# Minibinder edits against a ribonuclease P protein

The starting design is a 71-residue minibinder that lays its first helix across the ribonuclease P protein component of a Patescibacteria group bacterium. All structures and binding outcomes here are computed, and none has been measured experimentally.

Target: MLTRVNRLTGTGNFDRVKEEGSLFQSESFAIAILLREDEEPSRFGFIVSNKISKRANIRNKIKRILREAVKANLPELKSGFDVIFLVKKVALARQTKDIMNEVSVVFKKADLFK

Starting design: EIYQFDSRKVSAVDAFIFALDHGLDPNHVIRKYEEAKKELPGKRFLYIIEVIPIDEDNAEAIVSYRQIPNQ

This is the structural model for those sequences.
């Protein structure tokens, strides 16, 4: 699980990323990224629409996979970013290992690695 | 149902989230939004999405856009 300092919380913080962030695509999700003007830890949020699945346990499983992928990369990631994962329907059909690989690939594409 | 978005008030991220929340193909919606930005560089435009339900969780989008004044 992500520690509290790495969790994006608050409607205003989410709204800022939605309004000002840059969008990077992967097969199972996209990420919206906003560079803050501080050096505090990067923060990660996860949105899975009810249209993806009506079942909360399925939505929560996808969020857990993404949180684990973030956690696995976290020591190598830059600080100061707010990041939102926006899950696509195809994620339901993907294996955990493929989703985790996608996270590493998109983080490299978005220049989030140190 | 027809939704209209002012390009100055709605970002690419907003358009992506709208697609997800309405059961649309987010890739299609984003491609059309980016097409509008390319065709109307630096211009304010109205981004128009007609949502045509297919079933409870899925819908089609018919997307159009037109330039509007910078006021």
């Amino acid at each position: 699980m992500l520690t509290r300092v790495n969790r994006l919380t608050g409607t205003g913080n989410f709204d800022r990323v939605k309004e000002e962030g840059s969008l990077f695509q992967s097969e199972s999700f996209a990420i919206a990224i906003l560079l803050r003007e501080d050096e505090e830890p990067s923060r990660f949020g996860f949105i899975v629409s009810n249209k993806i699945s009506k079942r909360a346990n399925i939505r929560n499983k996808i969020k857990r996979i993404l949180r684990e992928a973030v956690k696995a990369n976290l020591p190598e990631l830059k600080s100061g970013f707010d990041v939102i994962f926006l899950v696509k329907k195809v994620a339901l059909a993907r294996q955990t290992k493929d989703i985790m690989n996608e996270v590493s690939v998109v983080f490299k594409k978005a220049d989030l690695f140190k | 149902e027809i939704y209209q978005f002012d390009s100055r008030k709605v970002s690419a991220v907003d358009a992506f989230i709208f697609a997800l929340d309405h059961g649309l193909d987010p890739n299609h919606v984003i491609r059309k939004y980016e097409e509008a930005k390319k065709e109307l560089p630096g211009k304010r435009f109205l981004y128009i999405i007609e949502v045509i339900p297919i079933d409870e969780d899925n819908a089609e989008a018919i997307v159009s856009y037109r330039q509007i004044p910078n006021q």

Along that helix, binder Val13, Phe16, Ile17 and Leu20 cover a patch formed by target Leu23, Ala30, Ala32 and Leu86, flanked by Lys18 and Lys88. From the second helix, binder Ile30 rests on target Leu23.

Hydrogen bonds surround the patch. Binder Ser11 reaches the backbone of target Lys18, while binder Asn27 and Asn58 meet target Lys88 and Lys89. The backbones of binder Leu20 and Glu56 bond to target Ser49 and Lys51, respectively. Binder Asp57 forms a salt bridge with target Lys54.

## Trial 1: V13I, I30L, E56L

When V13I, I30L and E56L are modeled, the complex is about as stable as with the starting design, which remains the running best. Binder Ile13 adds a contact with target Gly21, and Leu30 still meets target Leu23. In its loop, binder Leu56 keeps the backbone bond but leaves target Lys54, while Phe16 and Asn27 lose target Lys88. Gains and losses may cancel.

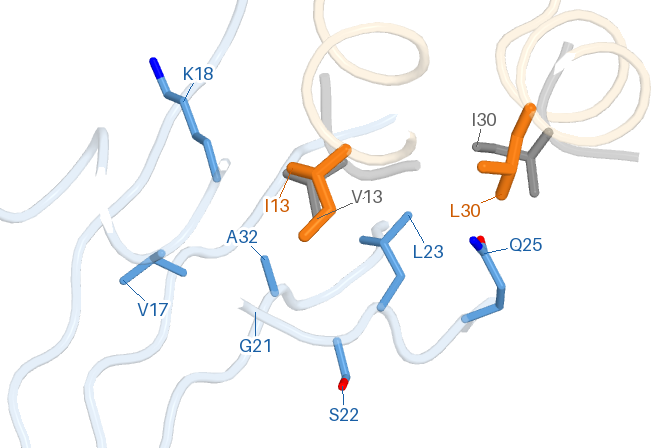
V13I and I30L near target Lys18, Gly21 and Leu23, with old side chains gray, new ones orange and target residues blue. Only one of the repeated predictions is pictured each time, with dashes for its possible hydrogen bonds; a bond that most other predictions lack is treated as absent in the text.

## Trial 2: A12Y, I17R, E56Y

With A12Y, I17R and E56Y included, the binder is predicted to fall far short of the running best. No reliable pose emerges. Binder Ile17 had lain against target Lys18 and Leu86, so arginine would bring positive charge beside a lysine and a nonpolar surface. That is a plausible cause, although either tyrosine could contribute.

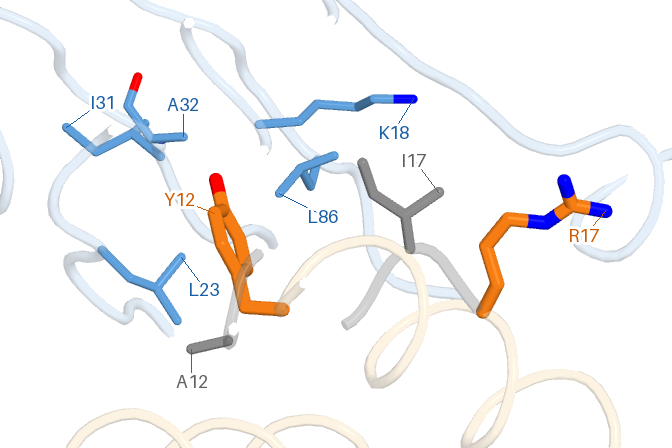
A12Y and I17R near target Lys18, Leu23 and Leu86.

## Trial 3: L20H

L20H seems to hurt predicted binding severely. The complex can no longer be placed with confidence. Binder Leu20 had covered target Leu86, and histidine's flat, polar ring probably fits that surface poorly. Because this edit stands alone, the loss belongs to position 20.

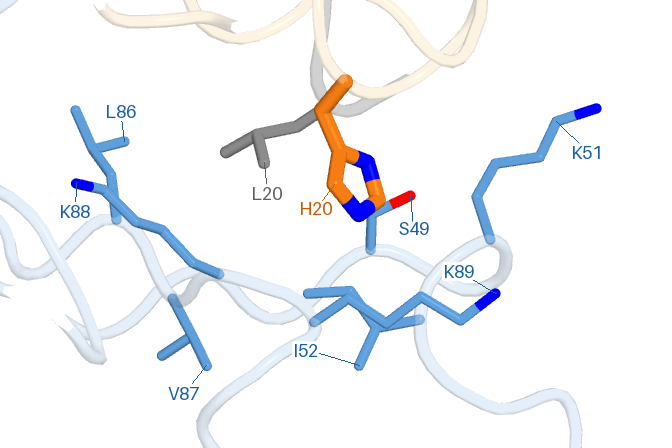
L20H near target Ser49, Leu86 and Lys88.

## Trial 4: V13I, F16L, L20F

In silico, V13I, F16L and L20F should greatly lower affinity. The binder's placement becomes uncertain. Ile13 was tolerated in trial 1, so suspicion falls on the other edits: shrinking Phe16 and enlarging Leu20 reshapes the binder's face over target Leu86.

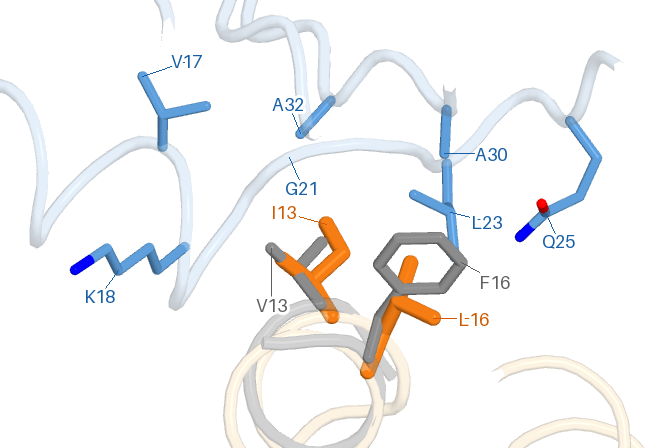
V13I and F16L near target Lys18, Leu23 and Ala30.

## Trial 5: A12S, L20F, E56H

Carrying A12S, L20F and E56H, the binder is expected to attach far less firmly. No dependable pose is available to explain why. Binder Ala12 only grazed target Leu23, and position 56 has already accepted leucine, so the recurring Phe20 is the leading suspect.

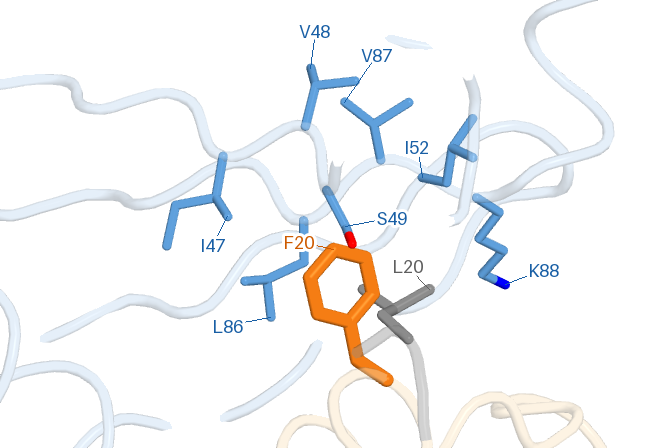
L20F near target Ser49, Ile52 and Leu86.

## Trial 6: D14Q

When D14Q is modeled, the complex is stabilized, and this variant becomes the running best. In the first helix, binder Asp14 hardly reached target Lys18, whereas Gln14 lies against both Lys18 and Glu19. The longer, neutral side chain probably covers more surface while removing a negative charge near the target's glutamate.

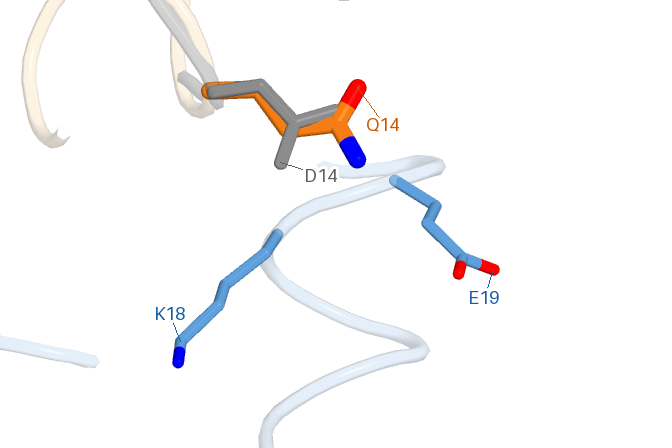
D14Q beside target Lys18 and Glu19.

## Trial 7: D21A, G23A, E56I

With D21A, G23A and E56I, the binder is predicted to perform far below the running best. Its position on the target is unresolved. Binder Asp21 and Gly23 only brushed the region around target Lys51, so contacts explain little. Losing two acids near a lysine-rich surface could matter, as could restricting a flexible loop glycine.

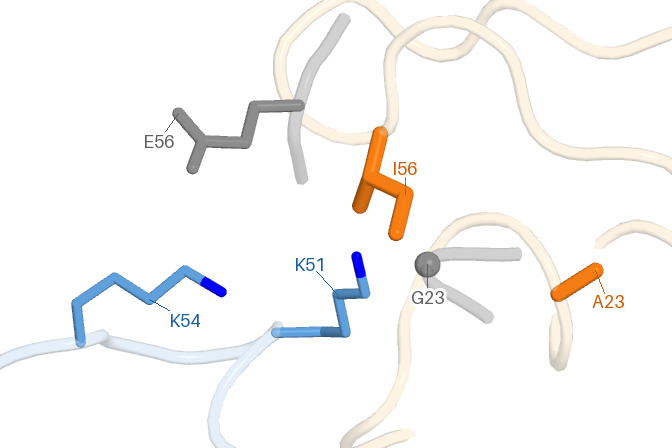
E56I and G23A near target Lys51 and Lys54, with the variant laid onto the earlier design's pose.

## Trial 8: F16K, P26E, I30E

F16K, P26E and I30E appear very damaging to predicted binding. No trustworthy arrangement is found. Binder Phe16 and Ile30 had covered target Leu23, and Pro26, in the second helix, leaned on target Lys88. All three become charged, and burying charges against a nonpolar patch is likely to be costly.

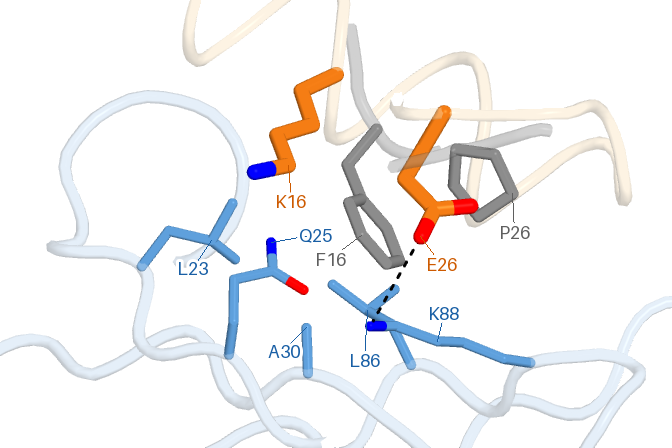
F16K and P26E near target Leu23, Leu86 and Lys88.

## Trial 9: V13F, F16L, E56T

In silico, V13F, F16L and E56T should lower affinity sharply. Binder Phe13 extends to target Ile84 and Leu86, but Leu16 retains only Leu86, giving up Leu23, Ala30 and Lys88. Binder Thr56 preserves the backbone bond, and Asp21 gains a hydrogen bond to target Ser49. Extra bulk at 13 apparently cannot replace the coverage lost at 16, and may itself fit badly.

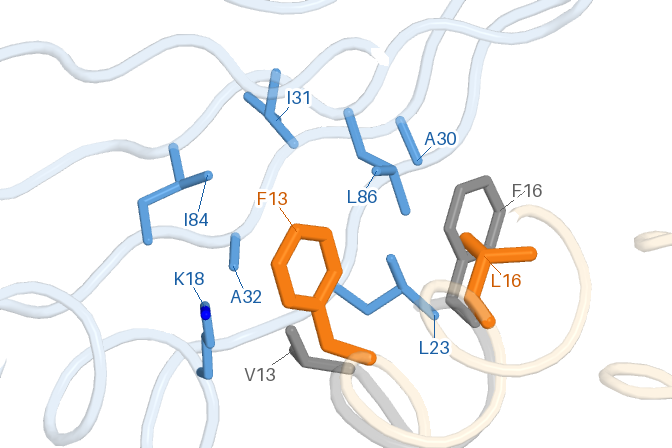
V13F and F16L near target Leu23, Ala30, Ile84 and Leu86.

## Trial 10: N27D

Carrying N27D, the binder is expected to attach about as firmly as the running best, so the edit is not kept. Binder Asp27 turns the hydrogen bond with target Lys88 into a salt bridge. The added attraction may be offset by the cost of drawing the charges away from water.

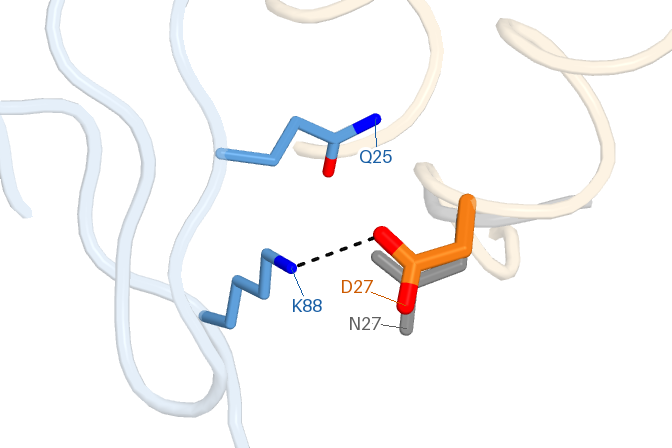
N27D near target Gln25 and Lys88.

## Trial 11: I17M, D21E, N27D

When I17M, D21E and N27D are modeled, stability is essentially unaffected, and the running best stands. Binder Met17 covers target Lys18 and Leu86 as isoleucine did, Glu21 still only skims target Ser49 and Lys51, and Asp27 again pairs with target Lys88. Position 17 seems to accept another flexible or branched nonpolar chain of similar size.

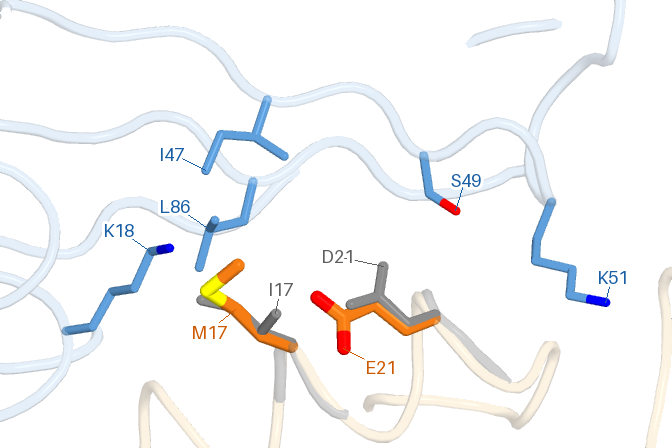
I17M and D21E near target Lys18, Ser49, Lys51 and Leu86.

## Trial 12: F16Y, L20V, G23E

With F16Y, L20V and G23E, the binder is predicted to trail the running best badly. Binder Tyr16 keeps the old packing and adds a hydrogen bond to the backbone of target Leu86. The shorter Val20, however, trades target Leu86 and Ser49 for Ile52. Binder Glu23 meets target Lys51, while Glu56 and Asp57 lose their links to target Lys51 and Lys54. These losses probably outweigh the new contacts.

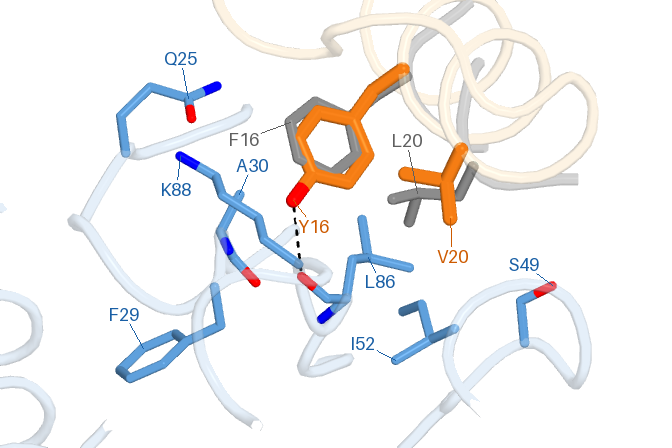
F16Y and L20V near target Ser49, Ile52 and Leu86.

## Trial 13: Y3F

Y3F looks neutral for predicted binding and is not carried forward. This position in the binder's first strand has no lasting contact with the target before or after, so removing the hydroxyl presumably leaves the interface alone.

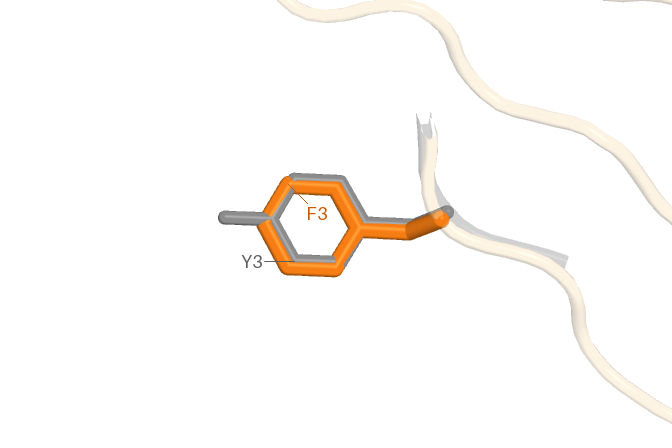
Y3F, with no target residue close enough to be drawn.

## Trial 14: S11Y, A12F, P26E

In silico, S11Y, A12F and P26E should reduce affinity greatly. The binder has no convincing placement. Tyrosine displaces the small binder serine that bonded to the backbone of target Lys18, and two neighboring rings may crowd the start of the helix. Replacing binder Pro26, as in trial 8, could also contribute.

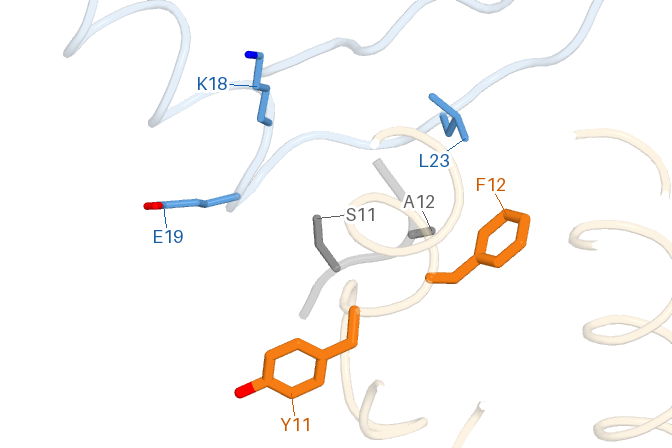
A12F and S11Y near target Lys18, Glu19 and Leu23.

## Trial 15: A12R, F16Y, D57W

Carrying A12R, F16Y and D57W, the binder is expected to attach less firmly. Binder Arg12 settles against target Leu23, and Tyr16 bonds to target Gln25 but leaves Leu86 and Lys88. Binder Trp57 exchanges its salt bridge for packing along target Lys51, Ser53 and Lys54, and Asn27 loses its bond to target Lys88. The added bulk seems a poor trade for those interactions.

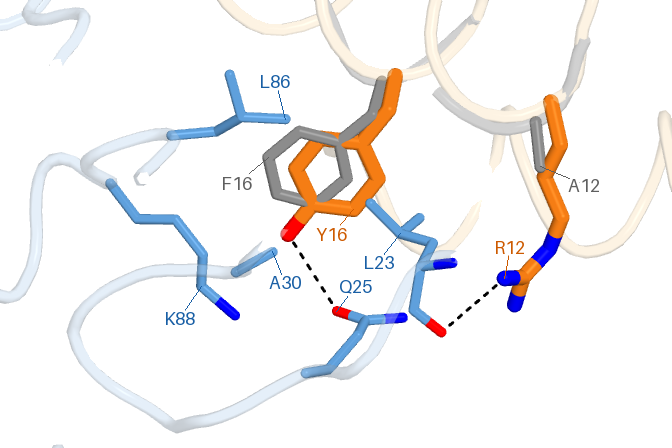
F16Y and A12R near target Leu23, Gln25 and Leu86.

## Trial 16: A15L, F16Q, I48T

When A15L, F16Q and I48T are modeled, the complex is stabilized, and all three join D14Q in the running best. Binder Gln16 gives up target Lys88 but still covers Leu23, Ala30 and Leu86, and adds a hydrogen bond to target Gln25. Binder Leu20 picks up target Lys88, and Asp21 bonds to target Ser49.

Glutamine may suit this spot because it gains a polar partner while keeping the nonpolar coverage that Leu16 and the Gln25-bonded Tyr16 partly lost. Binder Leu15 and Thr48, in the first helix and second strand, make no sustained target contact but could affect the fold, so no single edit earns the credit.

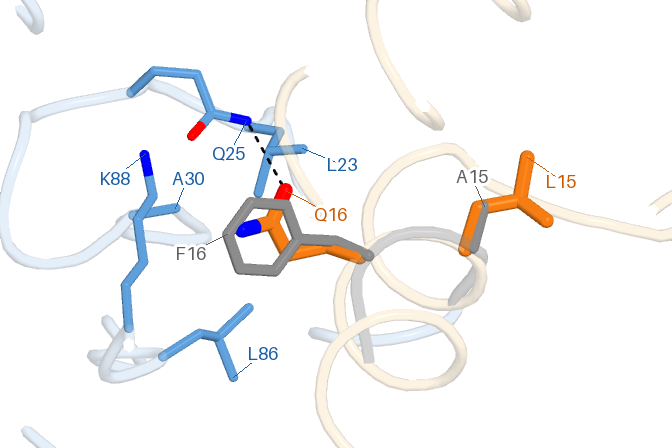
F16Q and A15L near target Leu23, Gln25, Ala30 and Leu86.

## Trial 17: L20F, I30Y, E56I

With L20F, I30Y and E56I, the binder is predicted to fall well short of the running best, a large loss. Binder Phe20 keeps leucine's contacts and adds target Ile52 and a backbone bond to Ser49. Binder Tyr30 adds target Gln25, and Ile56 holds its backbone bond. However, binder Gln16 loses target Ala30 and Leu86, and Asp21 loses target Ser49. The larger rings may push their neighbors out of place.

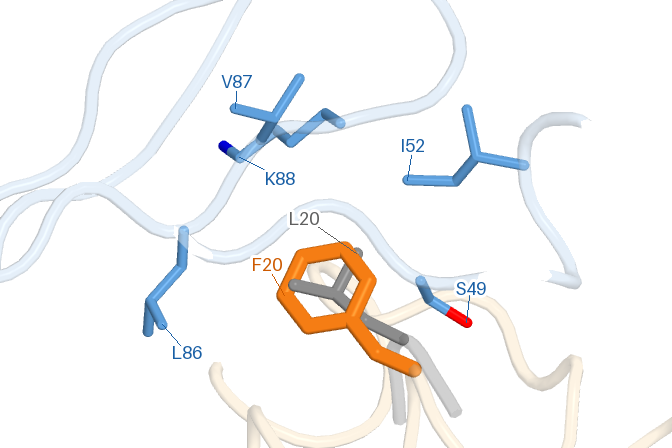
L20F near target Ser49, Ile52, Leu86 and Lys88.

## The resulting design

The best design overall comes from trial 16 and carries D14Q, A15L, F16Q and I48T. It is predicted to bind far better than the starting design, with a confidently modeled interface.

Final design: EIYQFDSRKVSAVQLQIFALDHGLDPNHVIRKYEEAKKELPGKRFLYTIEVIPIDEDNAEAIVSYRQIPNQ

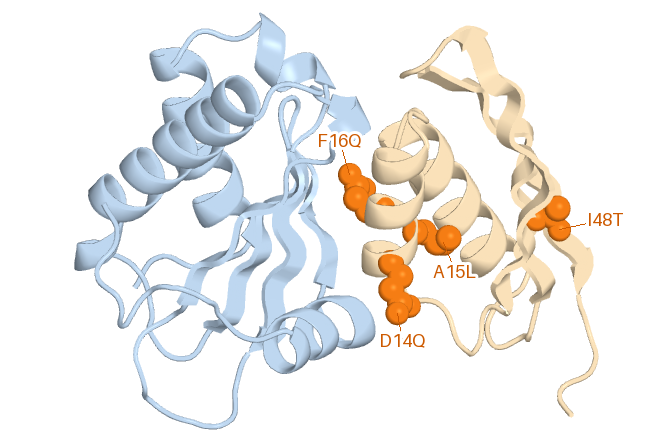
The final complex, with the target pale blue, the binder pale orange and side chains that differ from the start as orange spheres.

## What this target wants from a binder

The predictions favor a helix with medium-sized nonpolar side chains over target Leu23, Ala32 and Leu86: valine or isoleucine at binder position 13, isoleucine or methionine at 17, and leucine at 20. Every variant replacing Leu20 fares far worse, although only histidine is tested alone. Isoleucine or leucine at 30 completes the cover.

Toward the edges, they favor neutral polar side chains that also pack: binder Gln14 against target Lys18 and Glu19 and, less certainly, Gln16 beside target Gln25. The best design also keeps binder Ser11, Asp21, Asn27 and Asp57 as polar partners for target Lys18, Ser49, Lys88 and Lys54. Position 56 bonds through its backbone, and no replacement there shows a benefit.

Mostly from combined edits, the predictions argue against charges over the nonpolar patch, aromatic rings at binder positions 11 to 13 and 20, and extra contacts gained at the expense of existing ones.